The target is a putative Se/S carrier protein-like domain-containing protein from Clostridiaceae, possibly just one domain of it, and the binder is a 125-residue nanobody. All structures and binding effects here are computed estimates that only experiments could confirm.

Target sequence: MEKKYIVTFKNTHDAIKAEERCKENSIKITVIPTPTYITLSCGISIRLENGAFEQFKGICENIDYKSIYQQESNEYHEIKL

Starting nanobody: DVQLVESGGGSVQAGGSLRLSCAASGKTSGILTMGWFRQAPGKEREGVAAGYTLLGSEYYADSVKGRFTVSLDNAENTVYLQMNSLKPEDTALYYCAAAEEYEWGTVEPSQFAYWGQGTQVTVSS

In silico complex, binder last:
């Protein structure tokens, strides 16, 4: 039911730039600590709900992110755009 | 558990300055933002300023921009609020607050999980 998307980054610089891009495009994001089960990523990620994720997909080619995970309840799986 | 302790409140004349401090202790490693709220008698608690521990950006309410400066000391887990050019309308109980996540563009009380007990700031004309 409740779907959320986690966007991870290789470093803090990329996370900062992604936040700026989302702000510029009025995309509602939540900045979170990267979930502990996700490894090899910087400790900061952004969380997007369905509507915001659709907006994010429209600009993601201009954002340097590492991976995207779809979260349903307590299950996570990586997705590719 | 995060414990927040404010200090630095007091009384000053209009045009004066005060510096508030808030030290965080406990499980602080997950804190992504610390900030300041204020509440005047009969009014709702409002966001004043916030700083983000890892991303370096800052938030200020329009009413305090140019007069107040928030700063973070990550080594001491302490947030400061430098209040200059104080006005009587700045009189309020000032609260330190902390959160483990944040949404850009807003600083609302509901977004913060940890709160201090508040420190009184009184500005007389």

Numbering runs sequentially along each chain rather than by an antibody scheme. In the starting model, Leu32 of the nanobody's CDR1 rests on target strand residues Val31, Ile32 and Pro33. In CDR2, Leu54 touches the target's Ile44, also on a strand, and Leu55 meets Ile16 on a helix. From CDR3, Glu101 forms a salt bridge with the target's Arg47, Tyr102 spans its Val31 and helical Glu19, Glu103 lies against its Thr30, and Trp104 covers its Lys23 and Ile29. All mutations are in the nanobody, each made on the current lead, the best design so far.

Q: Leu32 sits on the target's Val31, Ile32 and Pro33. What does L32F do?

A: Predicted binding is reduced, and the starting design stays. The mutant cannot be placed reliably on the target, so its contacts are unknown. A rigid ring may fit this patch less well than leucine.

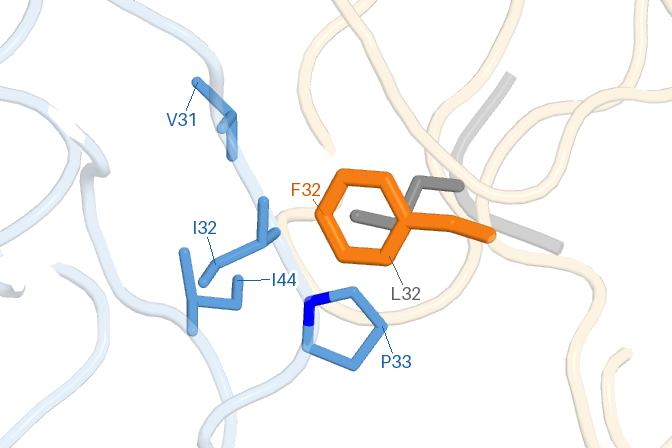
The L32F mutation near target Val31, Ile32, Pro33 and Ile44, with the old side chain gray, the new one orange and target residues blue. Here and below, any dashes link polar atoms that lie close in one sampled model; the text follows the consensus of the predictions, so the two can differ.

Q: Leu54 touches target Ile44, while Glu101 lies against Thr30 and Ile32 and pairs with Arg47. How does L54P/E101Y fare?

A: The calculation disfavors it, so it is dropped. No trustworthy binding mode emerges. Tyrosine cannot make the salt bridge and proline may distort CDR2, so either could be responsible.

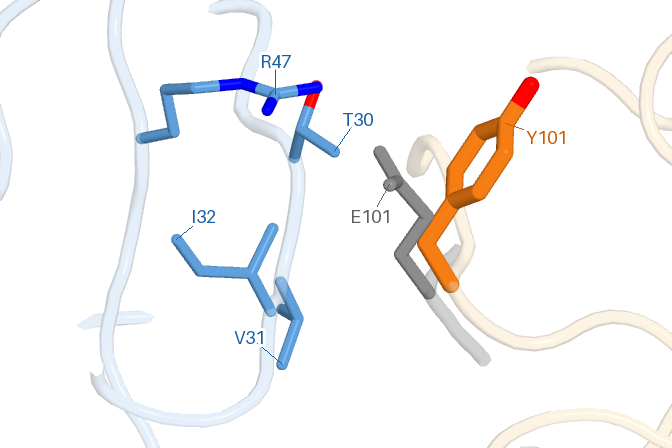
The E101Y mutation beside target Thr30, Val31, Ile32 and Arg47.

Q: Tyr102 touches target Glu19 and Val31, hydrogen-bonding to the first and pairing backbones with the second. What follows from L54M/Y102R, which also replaces the leucine on Ile44?

A: The modelled interface deteriorates, and the lead is unchanged. Arginine could in principle pair with Glu19, but the docking is too uncertain to show this, and the two mutations cannot be judged separately.

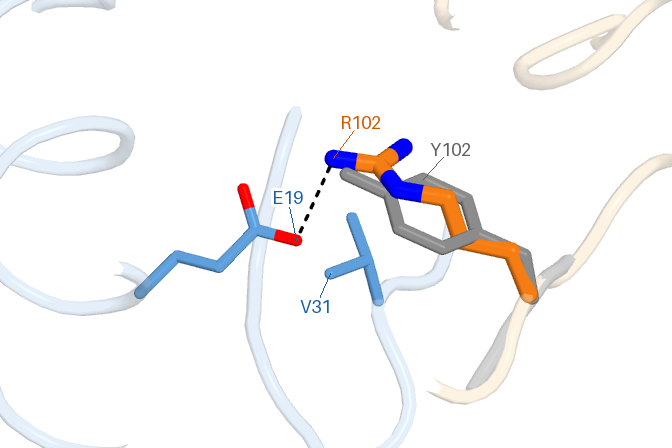
The Y102R mutation with target Glu19 and Val31.

Q: Gly30 in CDR1 only grazes target Pro33, and Leu54 contacts Ile44. What is the effect of G30N/L54V?

A: Predicted binding is improved, and this becomes the current lead. Asn30 settles against Pro33, while Val54 touches Ile16 as well as Ile44. Asparagine adds surface that glycine lacks, and compact valine may nestle better between helix and strand, though their shares of the gain are unknown.

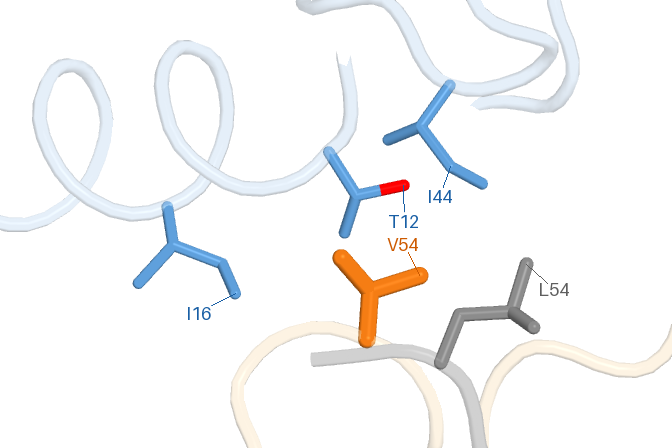
The L54V mutation among target Thr12, Ile16 and Ile44.

Q: Tyr102 still links the target's Glu19 and Val31. What happens with Y102A?

A: It is predicted to destabilize the complex severely and is discarded. The model finds no dependable placement. Alanine can still form backbone hydrogen bonds, so the loss probably reflects the missing tyrosine side chain.

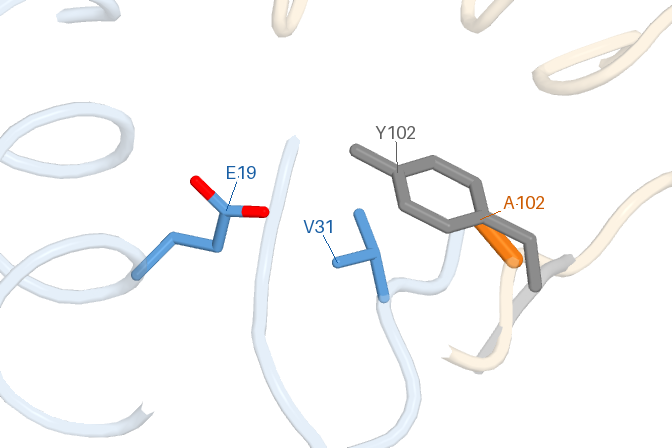
The Y102A mutation next to target Glu19 and Val31.

Q: In the current lead, Leu32 contacts target Val31, Ile32, Pro33 and Ile44. How does L32Q compare?

A: The calculation strongly disfavors it, and leucine stays. The mutant's position on the target is unresolved. Burying a polar amide against these nonpolar residues would likely cost hydration without supplying hydrogen-bond partners.

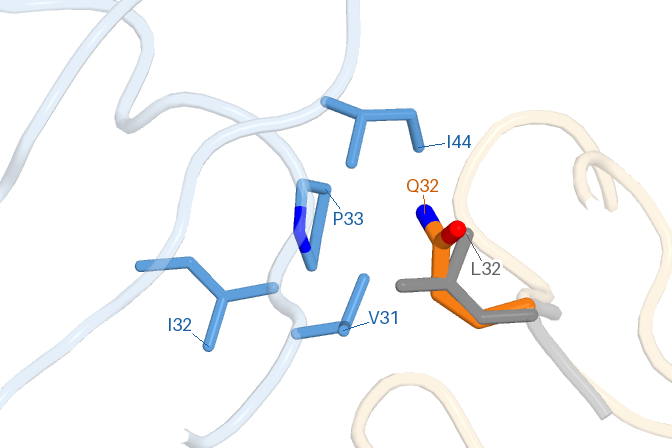
The L32Q mutation facing target Val31, Ile32, Pro33 and Ile44.

Q: Leu55 now lies against the target's Glu19. What does L55N bring?

A: The modelled interface improves, and the mutation is carried forward. Asn55 contacts Ile16 instead. A smaller, polar side chain plausibly suits the neighborhood of a charged glutamate better than leucine does.

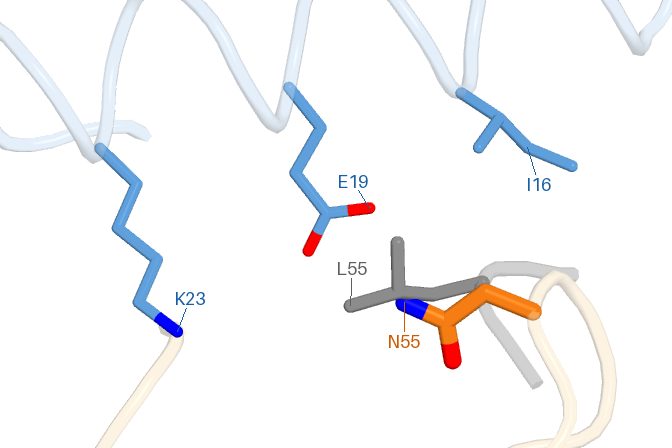
The L55N mutation near target Ile16, Glu19 and Lys23.

Q: Tyr102 offers target Glu19 and Val31 both packing and hydrogen bonds. What is predicted for Y102N?

A: The mutation is expected to hurt and is not kept. Asn102 preserves only the backbone bond to Val31. The nanobody's Tyr52, in CDR2, takes up packing and hydrogen bonding with Glu19, while Asn55 leaves Ile16. As with alanine, backbone pairing seems insufficient without the ring.

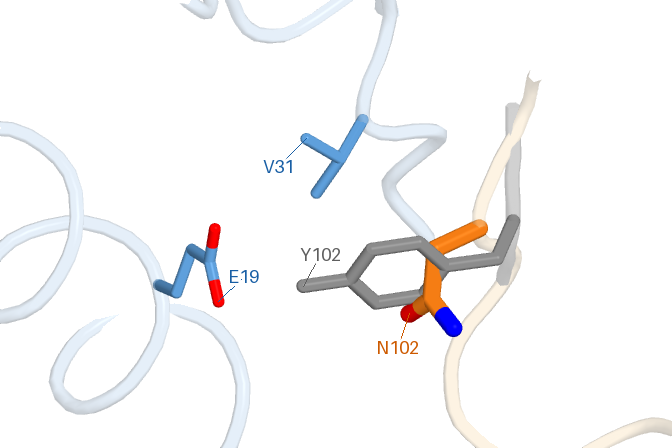
The Y102N mutation alongside target Glu19 and Val31.

Q: Neither Ser29 in CDR1 nor Gln111 in CDR3 touches the target consistently. What comes of S29F/Q111R?

A: Predicted binding is greatly improved, giving a new lead. Phe29 makes no lasting contact, and Arg111 sits near the target's Arg47, where like charges should repel. Tyr52 gains a hydrogen bond to Glu19 as Tyr102 loses its own, Asn55 leaves Ile16, and Glu101 leaves Ile32. These contacts do not explain the gain, which may arise indirectly from loop shape.

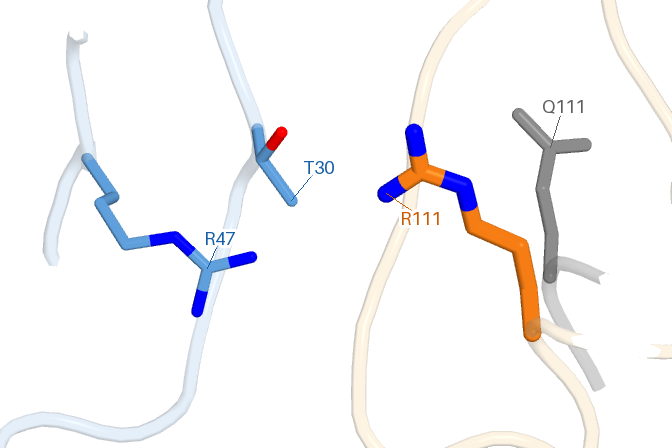
The Q111R mutation with target Thr30 and Arg47.

Q: Arg111 lies close to the positive charge of target Arg47. What does the charge reversal R111D do?

A: The modelled interface deteriorates sharply, so arginine remains. Asp111 forms no salt bridge or other persistent contact with the target. Asn55 touches Ile16 and bonds to Glu19, Glu101 regains Ile32, and Tyr52 loses its bond to Glu19. The shorter aspartate may be unable to reach Arg47 or to fill arginine's role in the loop.

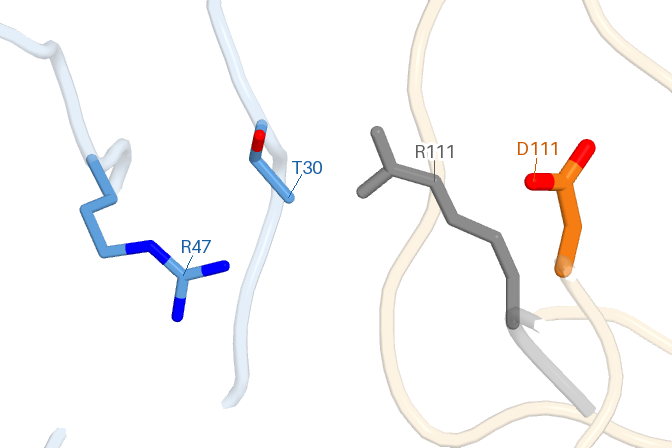
The R111D mutation shown with target Thr30 and Arg47.

Q: What if the same Arg111, next to target Arg47, is made small and neutral by R111A?

A: This is expected to hurt badly, and the lead stands. Ala111 stays clear of the target. Asn55 and Tyr102 bond to Glu19 in place of Tyr52, and Glu101 again touches Ile32. Since both replacements fare poorly, arginine itself seems to matter, perhaps by organizing CDR3. Phe29's contribution remains unknown.

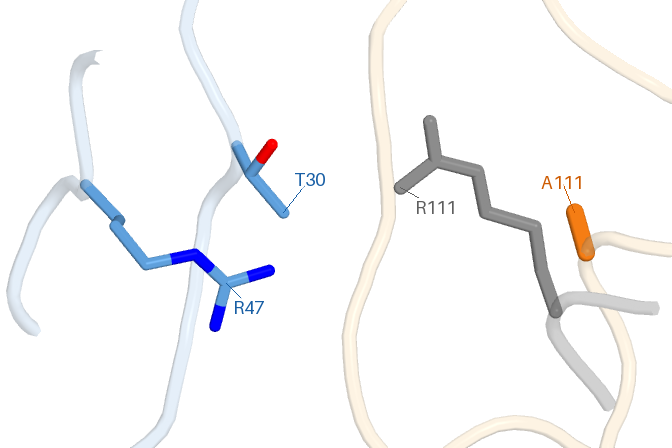
The R111A mutation in the vicinity of target Thr30 and Arg47.

Q: Ser57 in CDR2 has no regular contact with the target. How does S57T turn out?

A: It is predicted to stabilize the complex and joins the current lead. Thr57 also stays off the target, but Glu103 gains a hydrogen bond to target Thr30. The branched side chain might steady CDR2, although the contacts show no direct link to that bond.

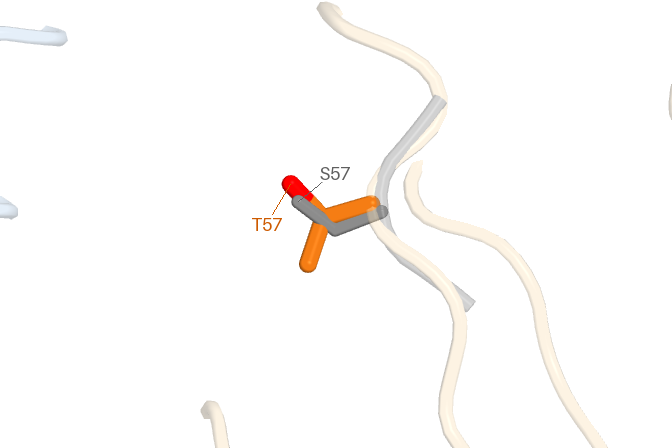
The S57T mutation, with no target residue near enough to be drawn.

Q: Leu32 covers target Val31, Ile32 and Pro33, while Tyr52 touches Ile16, Glu19 and Val31 and hydrogen-bonds to Glu19. What about L32M/Y52H?

A: Predicted binding is greatly reduced, and the pair is set aside. Met32 retains only Pro33, and His52 only the hydrogen bond. Asn55 adds a bond to Glu19 and Glu101 touches Ile32, but these apparently cannot offset the packing lost at both mutated sites.

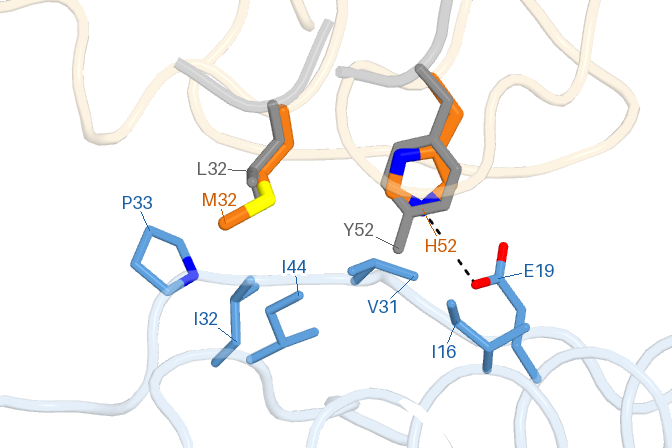
The L32M/Y52H mutations around target Ile16, Glu19, Val31, Ile32, Pro33 and Ile44.

Q: Val54 contacts target Ile16 and Ile44, and Glu103 hydrogen-bonds to Thr30. What results from V54L/E103S?

A: The mutant is heavily disfavored by the calculation, leaving the lead as it is. Leu54 keeps Ile44 but loses Ile16. Ser103 bonds to both Thr30 and the backbone of target Ile29. The lost nonpolar contact may outweigh the added bond, or glutamate's charge may be missed.

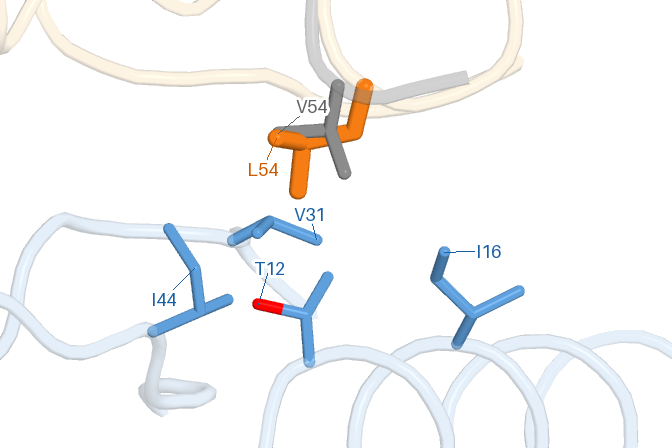
The V54L mutation beside target Thr12, Ile16, Val31 and Ile44.

Q: With Glu103 bonded to the target's Thr30, what does E103P do on its own?

A: The modelled interface deteriorates markedly, and glutamate is retained. Pro103 merely brushes Ile29 and Thr30. Proline cannot make the side-chain hydrogen bond, and it may also strain the backbone where neighboring Tyr102 pairs with the target strand.

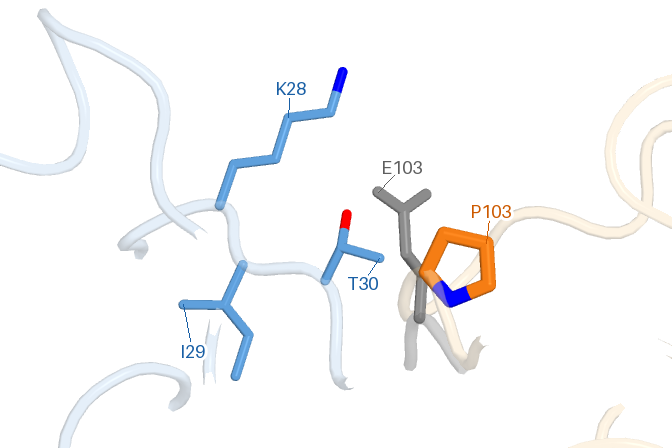
The E103P mutation near target Lys28, Ile29 and Thr30.

Q: Asn30 rests on target Pro33, and Leu32 on Val31, Ile32 and Pro33. How does N30Y/L32F perform?

A: It is predicted to destabilize the complex substantially and is not adopted. Tyr30 reaches target Cys42 as well as Pro33, Phe32 keeps leucine's partners, and Glu103 picks up Lys28. The contacts alone do not explain the loss. Crowding is plausible, and L32F was also disfavored by itself.

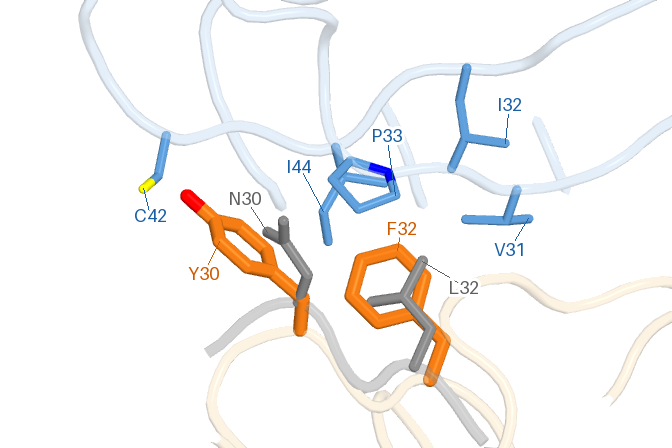
The N30Y/L32F mutations by target Val31, Ile32, Pro33, Cys42 and Ile44.

Q: Asn30 touches target Pro33, and Val54 touches Ile16 and Ile44. What happens when N30G/V54L restores the starting residues?

A: Predicted binding is much reduced, so the lead holds. Gly30 hardly reaches Pro33, and Leu54 trades Ile16 for Thr12 while keeping Ile44. Tyr102 gains contact with Glu19 and Glu103 with Lys28. The result supports Asn30 and Val54 as a pair, again without separating them.

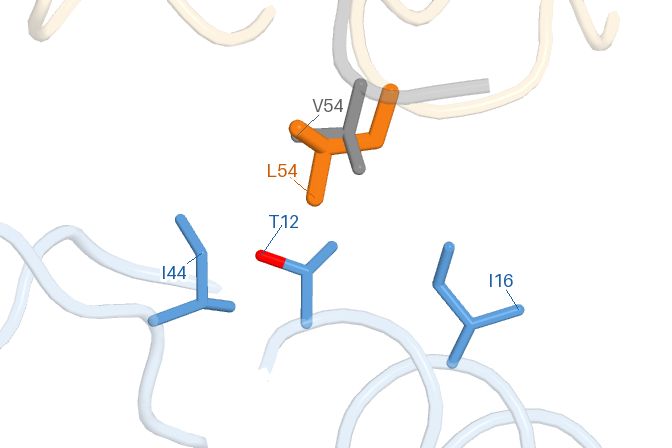
The V54L mutation among target Thr12, Ile16 and Ile44.

The best design overall carries S29F/G30N/L54V/L55N/S57T/Q111R. Its interface is modelled with confidence, and its predicted binding is greatly improved over the start.

Final nanobody: DVQLVESGGGSVQAGGSLRLSCAASGKTFNILTMGWFRQAPGKEREGVAAGYTVNGTEYYADSVKGRFTVSLDNAENTVYLQMNSLKPEDTALYYCAAAEEYEWGTVEPSRFAYWGQGTQVTVSS

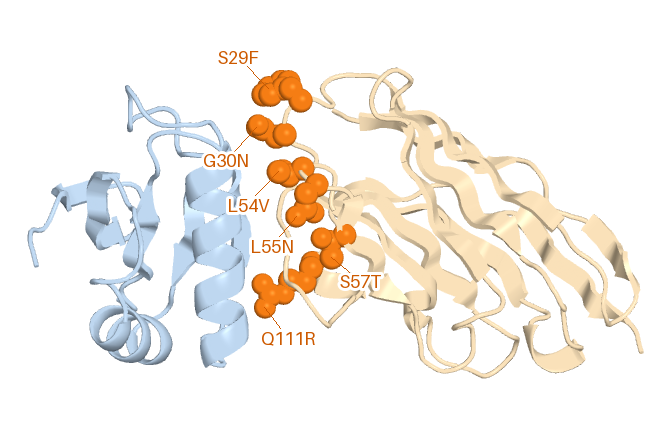
The whole final complex, with the target pale blue, the nanobody pale orange and side chains that differ from the start as orange spheres.

Against this target, the predictions favor well-fitted nonpolar packing bordered by polar contacts. The target's Val31, Ile32 and Pro33 suit leucine at nanobody position 32, with Asn30 also on Pro33. Its Ile16 and Ile44 suit a compact Val54, with a small polar Asn55 alongside. Tyr52 covers target Ile16, Glu19 and Val31 and bonds to Glu19, while Tyr102 lies on Val31 and pairs with its backbone. Further along CDR3, the favored design keeps Glu101 for the salt bridge to target Arg47, Glu103 for the bond to Thr30, and Trp104, which was never varied, against Lys23.

The calculations also favor Thr57, which is off the interface, and Arg111, despite its closeness to the target's positive Lys28 and Arg47. Phe29 accompanies them without a demonstrated role. The predictions argue against aromatic or polar replacements for Leu32, small residues in place of Tyr102, proline at 103, and aspartate or alanine at 111. They also warn against judging a mutant by an added contact or an apparent charge match alone.